Client: The target is an ImmA/IrrE family metallo-endopeptidase from Actinomycetes.

Its sequence is: MKTTIAQAPRDLLSLLRVVESAPDGDLDWAKHCTRQQAVILRLLIPGGQVTDLVTLADTVGIPISLMDHIPVPGIAFPIKDGWHIHISESLTPTAQIRVALHELKHVIDHPLRHKGEHRAAGFSAADYEYLADYFAACALAEHEP

The starting minibinder is: MDAEELRELMEAYGNFEDEDERYRARLVKFKTELLLEEGSSAKEAAKFFRRLAKYLERVMEEN

Structure prediction before any mutation:
Amino acid sequence: MKTTIAQAPRDLLSLLRVVESAPDGDLDWAKHCTRQQAVILRLLIPGGQVTDLVTLADTVGIPISLMDHIPVPGIAFPIKDGWHIHISESLTPTAQIRVALHELKHVIDHPLRHKGEHRAAGFSAADYEYLADYFAACALAEHEP
Amino acid sequence: MDAEELRELMEAYGNFEDEDERYRARLVKFKTELLLEEGSSAKEAAKFFRRLAKYLERVMEEN
Repeated sequence: MKTTIAQAPRDLLSLLRVVESAPDGDLDWAKHCTRQQAVILRLLIPGGQVTDLVTLADTVGIPISLMDHIPVPGIAFPIKDGWHIHISESLTPTAQIRVALHELKHVIDHPLRHKGEHRAAGFSAADYEYLADYFAACALAEHEP
Repeated sequence: MDAEELRELMEAYGNFEDEDERYRARLVKFKTELLLEEGSSAKEAAKFFRRLAKYLERVMEEN
């Protein structure tokens, strides 16, 4: 148990994906799973709080870059053998972290949305956007003052 | 153009063989649909569609 938690950061994405977040279109259950994913991230992040993008990127094994002239607040996309997250440098540091967490949730949920398996039933694109916002809020402990 | 014409154009976009290219195309279309749902004009959404698609193409070329 502790040994698995102490392993290299690049295994974290696989761990988060094991916590199923999209069963059967039940949004309340998906929110529960999403909160668990956020708790797991906080437990594995150095210092127990997501306070900067470098630490977040190192922890999850996903490059996060600040970009000028990007037409969105943030975007996560596959490239070659991995994932990249681009965040607008015009956002405040706090907003940059929130957007990065929002995009990370899309990376976590990607297999559920794009595998062509018949588990895509029940969740709309808007539901996945909501869950991404919920993940970010939970990871920043905004629901647990 | 109107929003229905833009959606038809977007539906034709993204018939790529590569799975990652297909995902990126769906991502562009999804973000554009959000703008339309938020009340953006079809003209503004089409401009955004082109900008985001071009941004991702440039990123891919640089990596």

Consultant: All the structures and binding effects we discuss are computer predictions, not measurements.

Client: The first step changes the binder's F to Y at position 30 and Y to L at position 55. What happens?

Consultant: Predicted binding is much weaker. The binder's F30, on helix 2, rests against target A125 and E129, while its Y55, on helix 3, lies against target I70 and P71 and hydrogen-bonds to H86. Leucine cannot make that bond, and tyrosine adds a hydroxyl at 30. Either could matter, but the variant has no reliable bound structure to inspect.

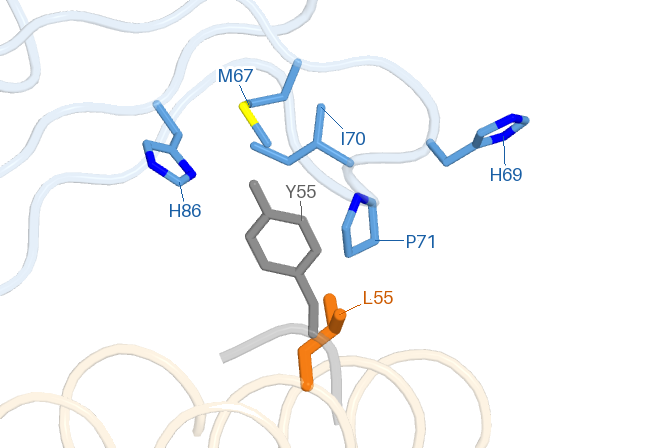
Y to L at position 55, overlaid on the parent's pose, with the old side chain gray, the new one orange, and target residues including I70, P71 and H86 blue. Each close-up shows one of several predicted models, with close polar atoms joined by dashes; only those that persist from model to model count as bonds in the text.

Client: What about Y to I at position 23, R to F at position 24 and M to V at position 60?

Consultant: The predicted effect is negative. In the parent sequence, Y23 nestles among target P78, W83, H110 and H114, R24 touches target F77 and hydrogen-bonds to the P78 backbone, and M60 meets target F77 and I79. The new contacts are uncertain, though losing the ring at 23 or the hydrogen bond at 24 could be costly.

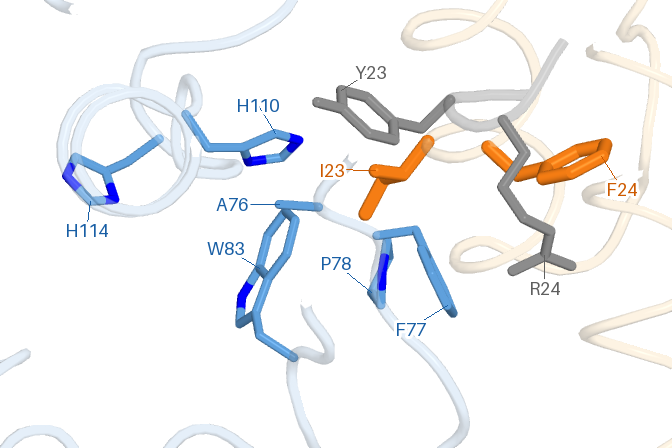
Y to I at position 23 and R to F at position 24, with target F77, P78, W83 and H110.

Client: And D to P at position 20 with Y to H at position 23?

Consultant: Computed binding goes down. The binder's D20 and Y23 both touch target P78. Histidine is smaller and more polar than tyrosine, and proline may disturb the start of helix 2, but without a dependable model of the complex these are only inferences.

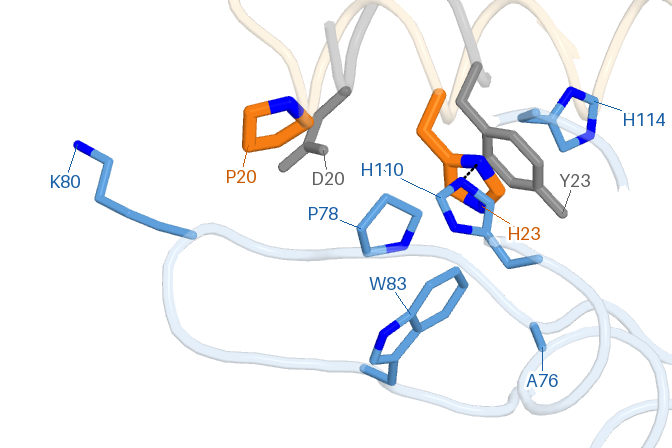
D to P at position 20 and Y to H at position 23, with target P78, W83, H110 and H114.

Client: How about R to P at position 24, F to A at position 30 and R to E at position 51?

Consultant: That gives a predicted loss. Proline removes the side chain that bonds to target P78 and may kink the helix, alanine offers little surface to target A125 and E129, and glutamate reverses the charge beside target P71. The variant's placement is unclear, and the causes cannot be separated.

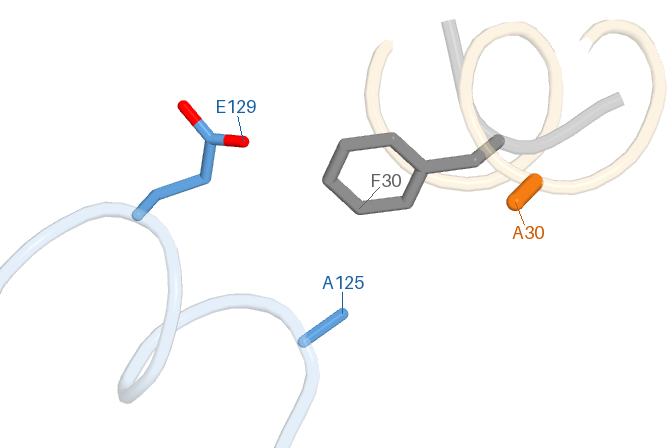
F to A at position 30, with target A125 and E129.

Client: What does M to V at position 60 do alone?

Consultant: It brings a predicted gain and enters the parent sequence. Methionine touches target F77 and I79, whereas valine keeps only I79. A compact hydrophobic side chain may suit this strand, although the contacts don't explain the gain. It also suggests that the earlier loss involving this valine comes from the changes at 23 or 24.

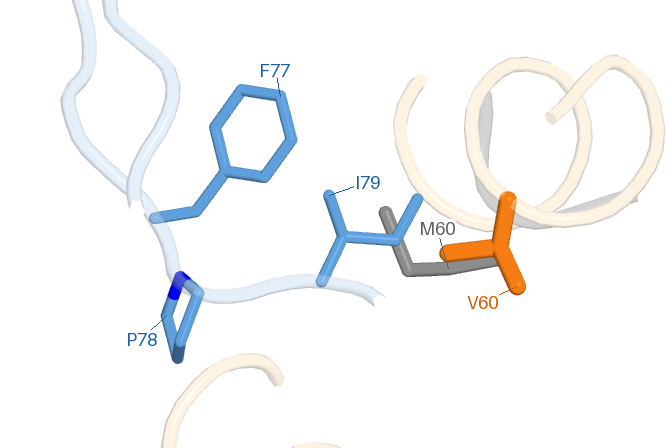
M to V at position 60, with target F77, P78 and I79.

Client: On that parent sequence, what of F to Q at position 30 and Y to V at position 55?

Consultant: Computed binding falls sharply. Two aromatic rings disappear, one facing target A125 and E129 and the other facing I70 and P71, along with the hydrogen bond to target H86. No trustworthy arrangement emerges, perhaps because two binder helices lose support together.

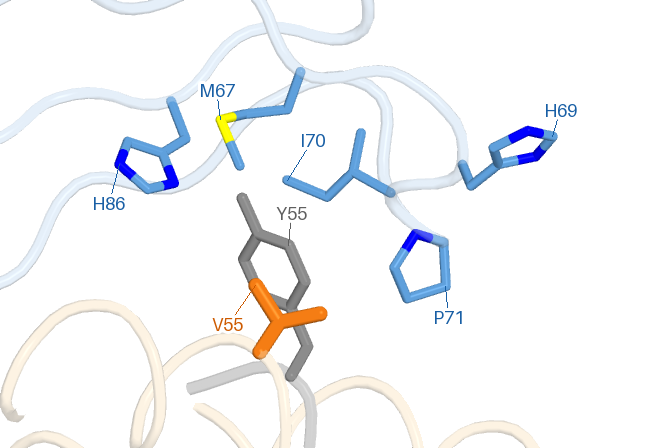
Y to V at position 55, with target I70, P71 and H86.

Client: The next step is D to N at position 20 and L to Y at position 27.

Consultant: Predicted binding is weaker. The binder's N20 keeps target P78 and adds I79, including a hydrogen bond to its backbone. Position 27 trades target I75 for H106, and the binder's F30 gains target H106 and R113, while its L52 loses target P71. The bulkier tyrosine may displace useful hydrophobic packing, but it is not tested alone. New contacts evidently don't guarantee a gain.

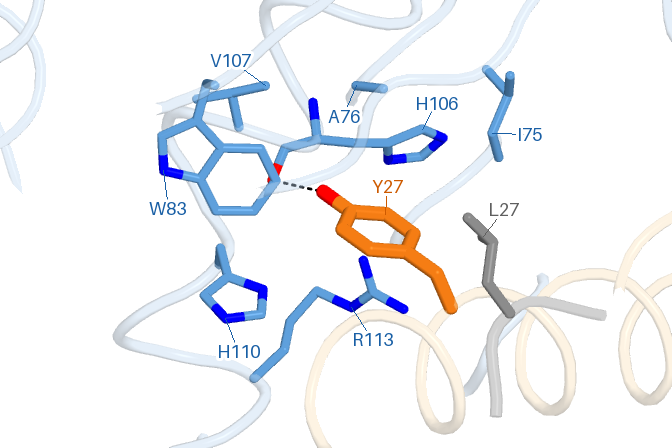
L to Y at position 27, with target I75, H106, H110 and R113.

Client: What about L to H at position 27, F to Y at position 30 and Y to S at position 55?

Consultant: The predicted effect is strongly negative. Histidine puts a polar ring where leucine meets target I75, position 30 gains a hydroxyl, and serine is probably too short to replace tyrosine against target P71 and H86. Where this variant would sit is unresolved.

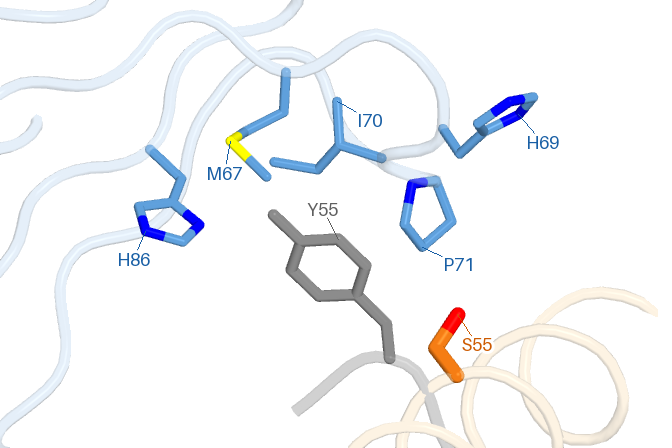
Y to S at position 55, overlaid on the parent's pose, with target I70, P71 and H86.

Client: And L to P at position 27 by itself?

Consultant: It is predicted to be very harmful. The leucine touches target I75 from within helix 2, and no convincing complex forms with proline. Since proline lacks the backbone NH that a helix uses, it probably disrupts the helix as well as the contact.

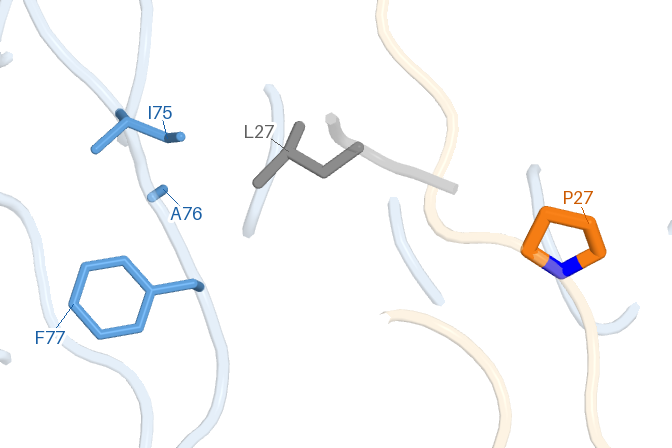
L to P at position 27, overlaid on the parent's pose, with target I75, A76 and F77.

Client: How do F to N at position 30 and Y to L at position 55 fare?

Consultant: They give a large predicted loss. The rings facing target A125 and P71 are gone again, and the new contacts cannot be assigned. Every step so far that replaces both fares badly, though none shows which matters more.

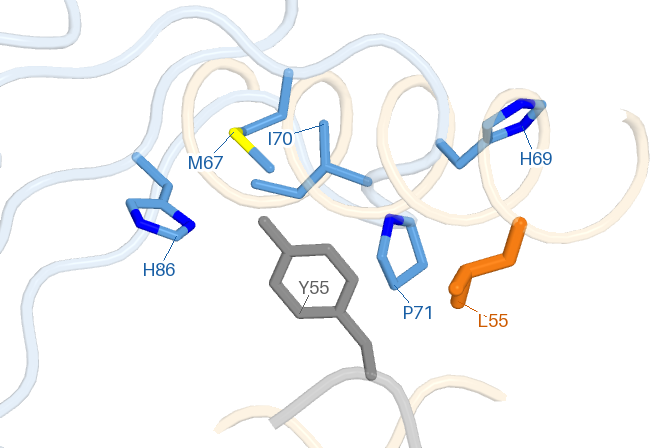
Y to L at position 55, overlaid on the parent's pose, with target H69, I70, P71 and H86.

Client: What follows from D to A at position 20, L to K at position 27 and R to M at position 51?

Consultant: Computed binding drops steeply. In the parent sequence, D20 meets target P78, L27 meets target I75, and R51 only grazes target P71. A charged lysine facing hydrophobic I75 is a plausible cause, but there is no reliable structure, and the other changes may contribute.

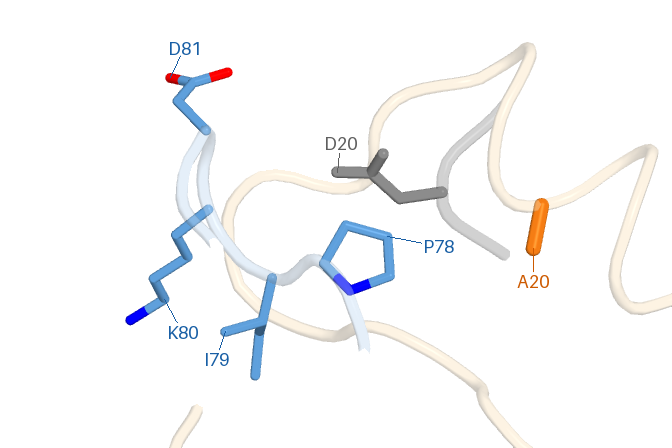
D to A at position 20, overlaid on the parent's pose, with target P78, I79 and K80.

Client: And K to L at position 31, Y to K at position 55 and L to V at position 56?

Consultant: Predicted binding is far weaker. The binder's K31 only brushes target G74 and E103 in this parent sequence, so I suspect the other two changes more. Lysine lacks the flat ring that lies against target P71, and valine has less reach toward target I75 and F77. The variant cannot be placed with confidence.

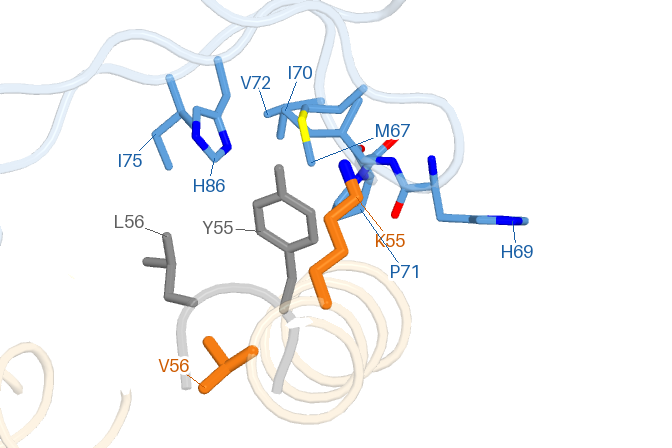
Y to K at position 55 and L to V at position 56, overlaid on the parent's pose, with target P71, I75 and H86.

Client: What about Y to F at position 23 with V to N at position 59?

Consultant: The predicted loss is large. The binder's F23 retains target P78, W83 and H110 and adds H114. Its V59 sits against target F77 and H86, but N59 merely skims M67 and H86. Nearby, binder L56 loses target F77 and binder N63 loses its packing against target I79, although V60 picks up target F77. This points to the polar asparagine unsettling helix 3, without proving it.

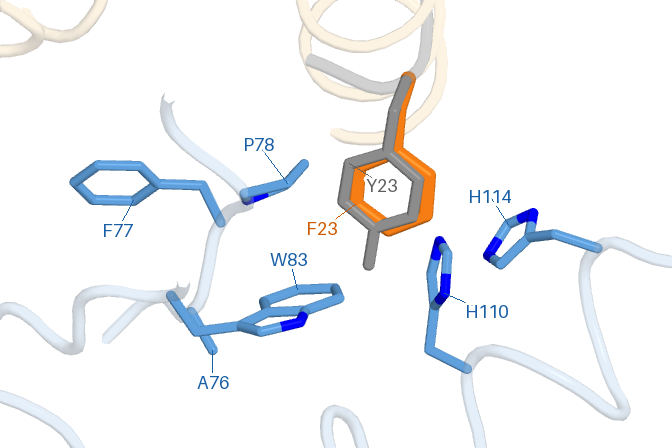
Y to F at position 23, with target P78, W83, H110 and H114.

Client: What does L to Q at position 52 do?

Consultant: This single change is predicted to be very harmful. Leucine lies against target P71 and I75, and with glutamine no clear binding mode remains. Those nonpolar side chains offer an amide no hydrogen bonds, so burying it there is probably costly.

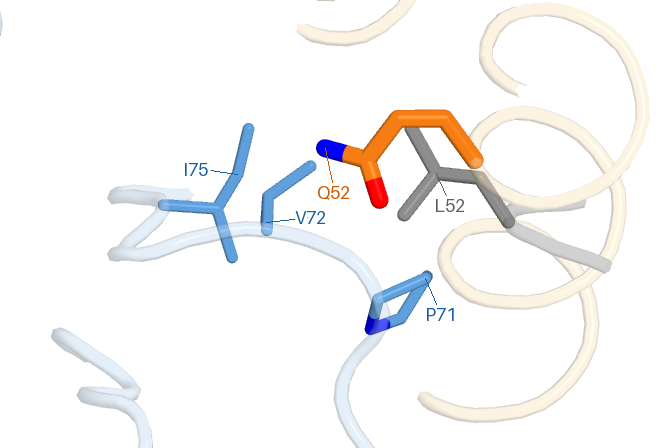
L to Q at position 52, with target P71, V72 and I75.

Client: How about L to E at position 9 and E to R at position 33?

Consultant: Computed binding goes up, and both changes join the parent sequence. Neither position touches the target consistently, before or after, and the binder's R26 even loses its hydrogen bond to target H114. The contacts don't explain the gain; an effect within the binder's own fold is possible.

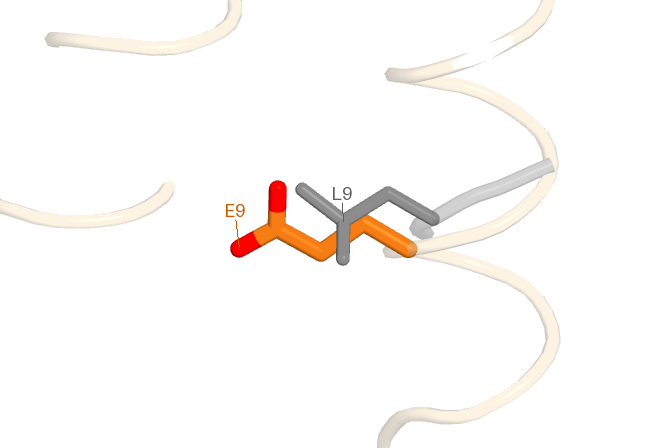
L to E at position 9, with no target residue near enough to show.

Client: Next come K to H at position 31, K to E at position 47 and L to F at position 56.

Consultant: The predicted effect is positive, so all three carry forward. In the parent sequence, K31 now forms a salt bridge with target E103, whereas histidine rests on target V72. Position 47 has no lasting target contact either way. Phenylalanine at 56 keeps target I75 and F77 and may fill that hydrophobic patch better, though no single change can take the credit.

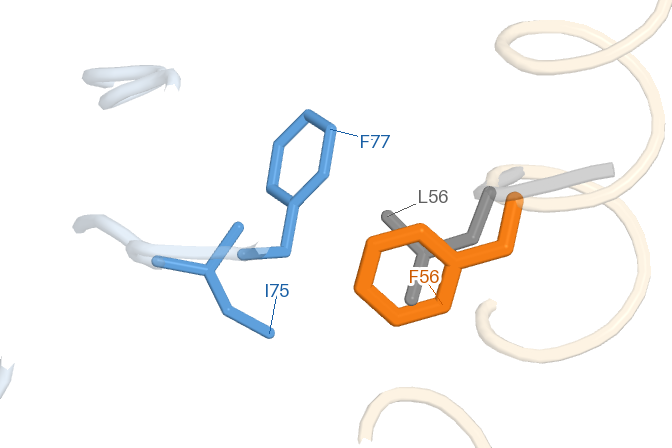
L to F at position 56, with target I75 and F77.

Client: What happens with R to A at position 24?

Consultant: Predicted binding is much weaker. Arginine lies along target F77 and hydrogen-bonds to the P78 backbone, while alanine holds no stable contact. Binder L52 also loses target I75, and binder V59 loses target H86. New contacts from D20 to target I79 and K80 don't compensate, suggesting that the arginine helps seat the whole binder.

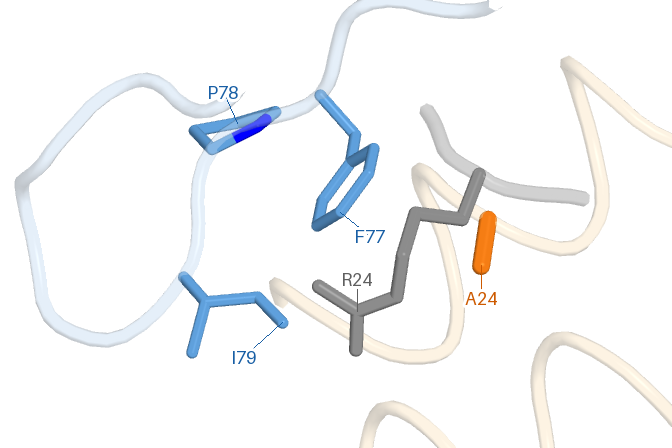
R to A at position 24, with target F77, P78 and I79.

Client: And R to L at position 26?

Consultant: The predicted effect is strongly negative. The arginine makes only glancing contact with target H114, yet the leucine variant has no well-defined place on the target. So light a contact doesn't explain the loss; the charge or polarity may matter.

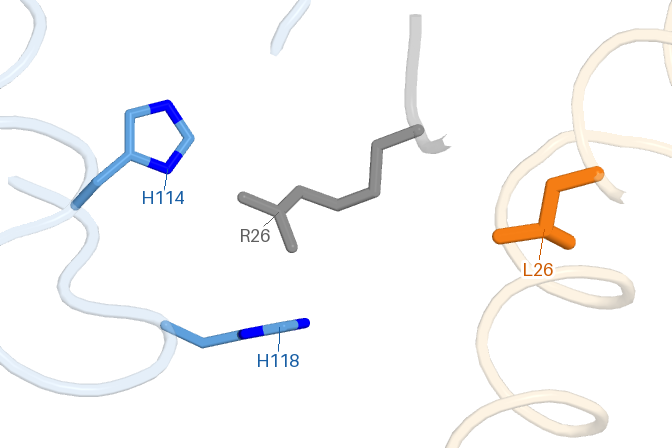
R to L at position 26, overlaid on the parent's pose, with target H114 and H118.

Client: What about R to K at position 58?

Consultant: It is predicted to be harmless, with computed binding about the same, and the parent sequence stays as it is. Neither side chain engages the target steadily, and both are positively charged, which probably explains the tolerance.

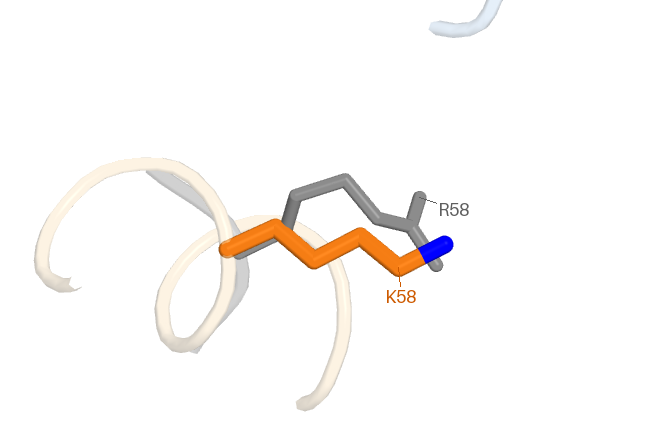
R to K at position 58, with no target residue near enough to show.

Client: Which design comes out best overall?

Consultant: The one combining L to E at position 9, K to H at position 31, E to R at position 33, K to E at position 47, L to F at position 56 and M to V at position 60. Its predicted binding is far stronger than the starting design's, and its interface is modelled with confidence.

Its sequence is: MDAEELREEMEAYGNFEDEDERYRARLVKFHTRLLLEEGSSAKEAAEFFRRLAKYFERVVEEN

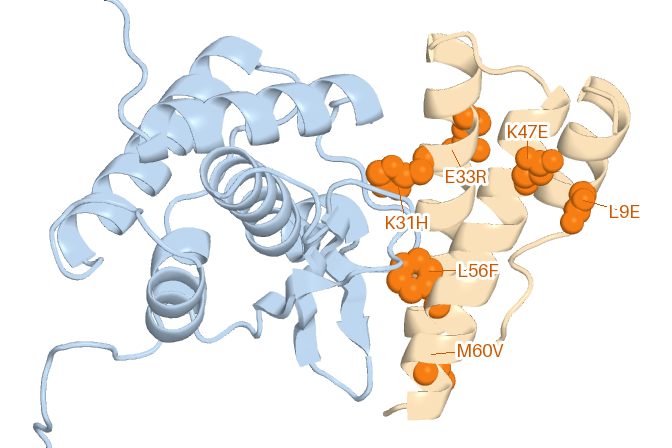
The whole final complex, with the target pale blue, the binder pale orange and side chains that differ from the start as orange spheres.

Client: So what does this target want from a binder?

Consultant: The predictions favor hydrophobic cover over the target's P71 and V72 loop and its I75 to I79 strand. The binder supplies it through L27, F48, L52, F56 and V59, with H31 also against target V72. Hydrogen bonds border that patch: binder R24 to the target's P78 backbone, Y55 to target H86, and a backbone bond between N63 and target K80.

Single changes support arginine at 24 and 26, leucine at 27 and 52, and valine over methionine at 60. Aromatic rings also appear favored at 23, beside target P78 and W83, at 30, against target A125 and E129, and at 55, against target I70 and P71, although that evidence comes from combined changes.

The predictions argue against proline within helix 2, polar or charged replacements at 27, 52 and 59, and stripping away those rings or either arginine.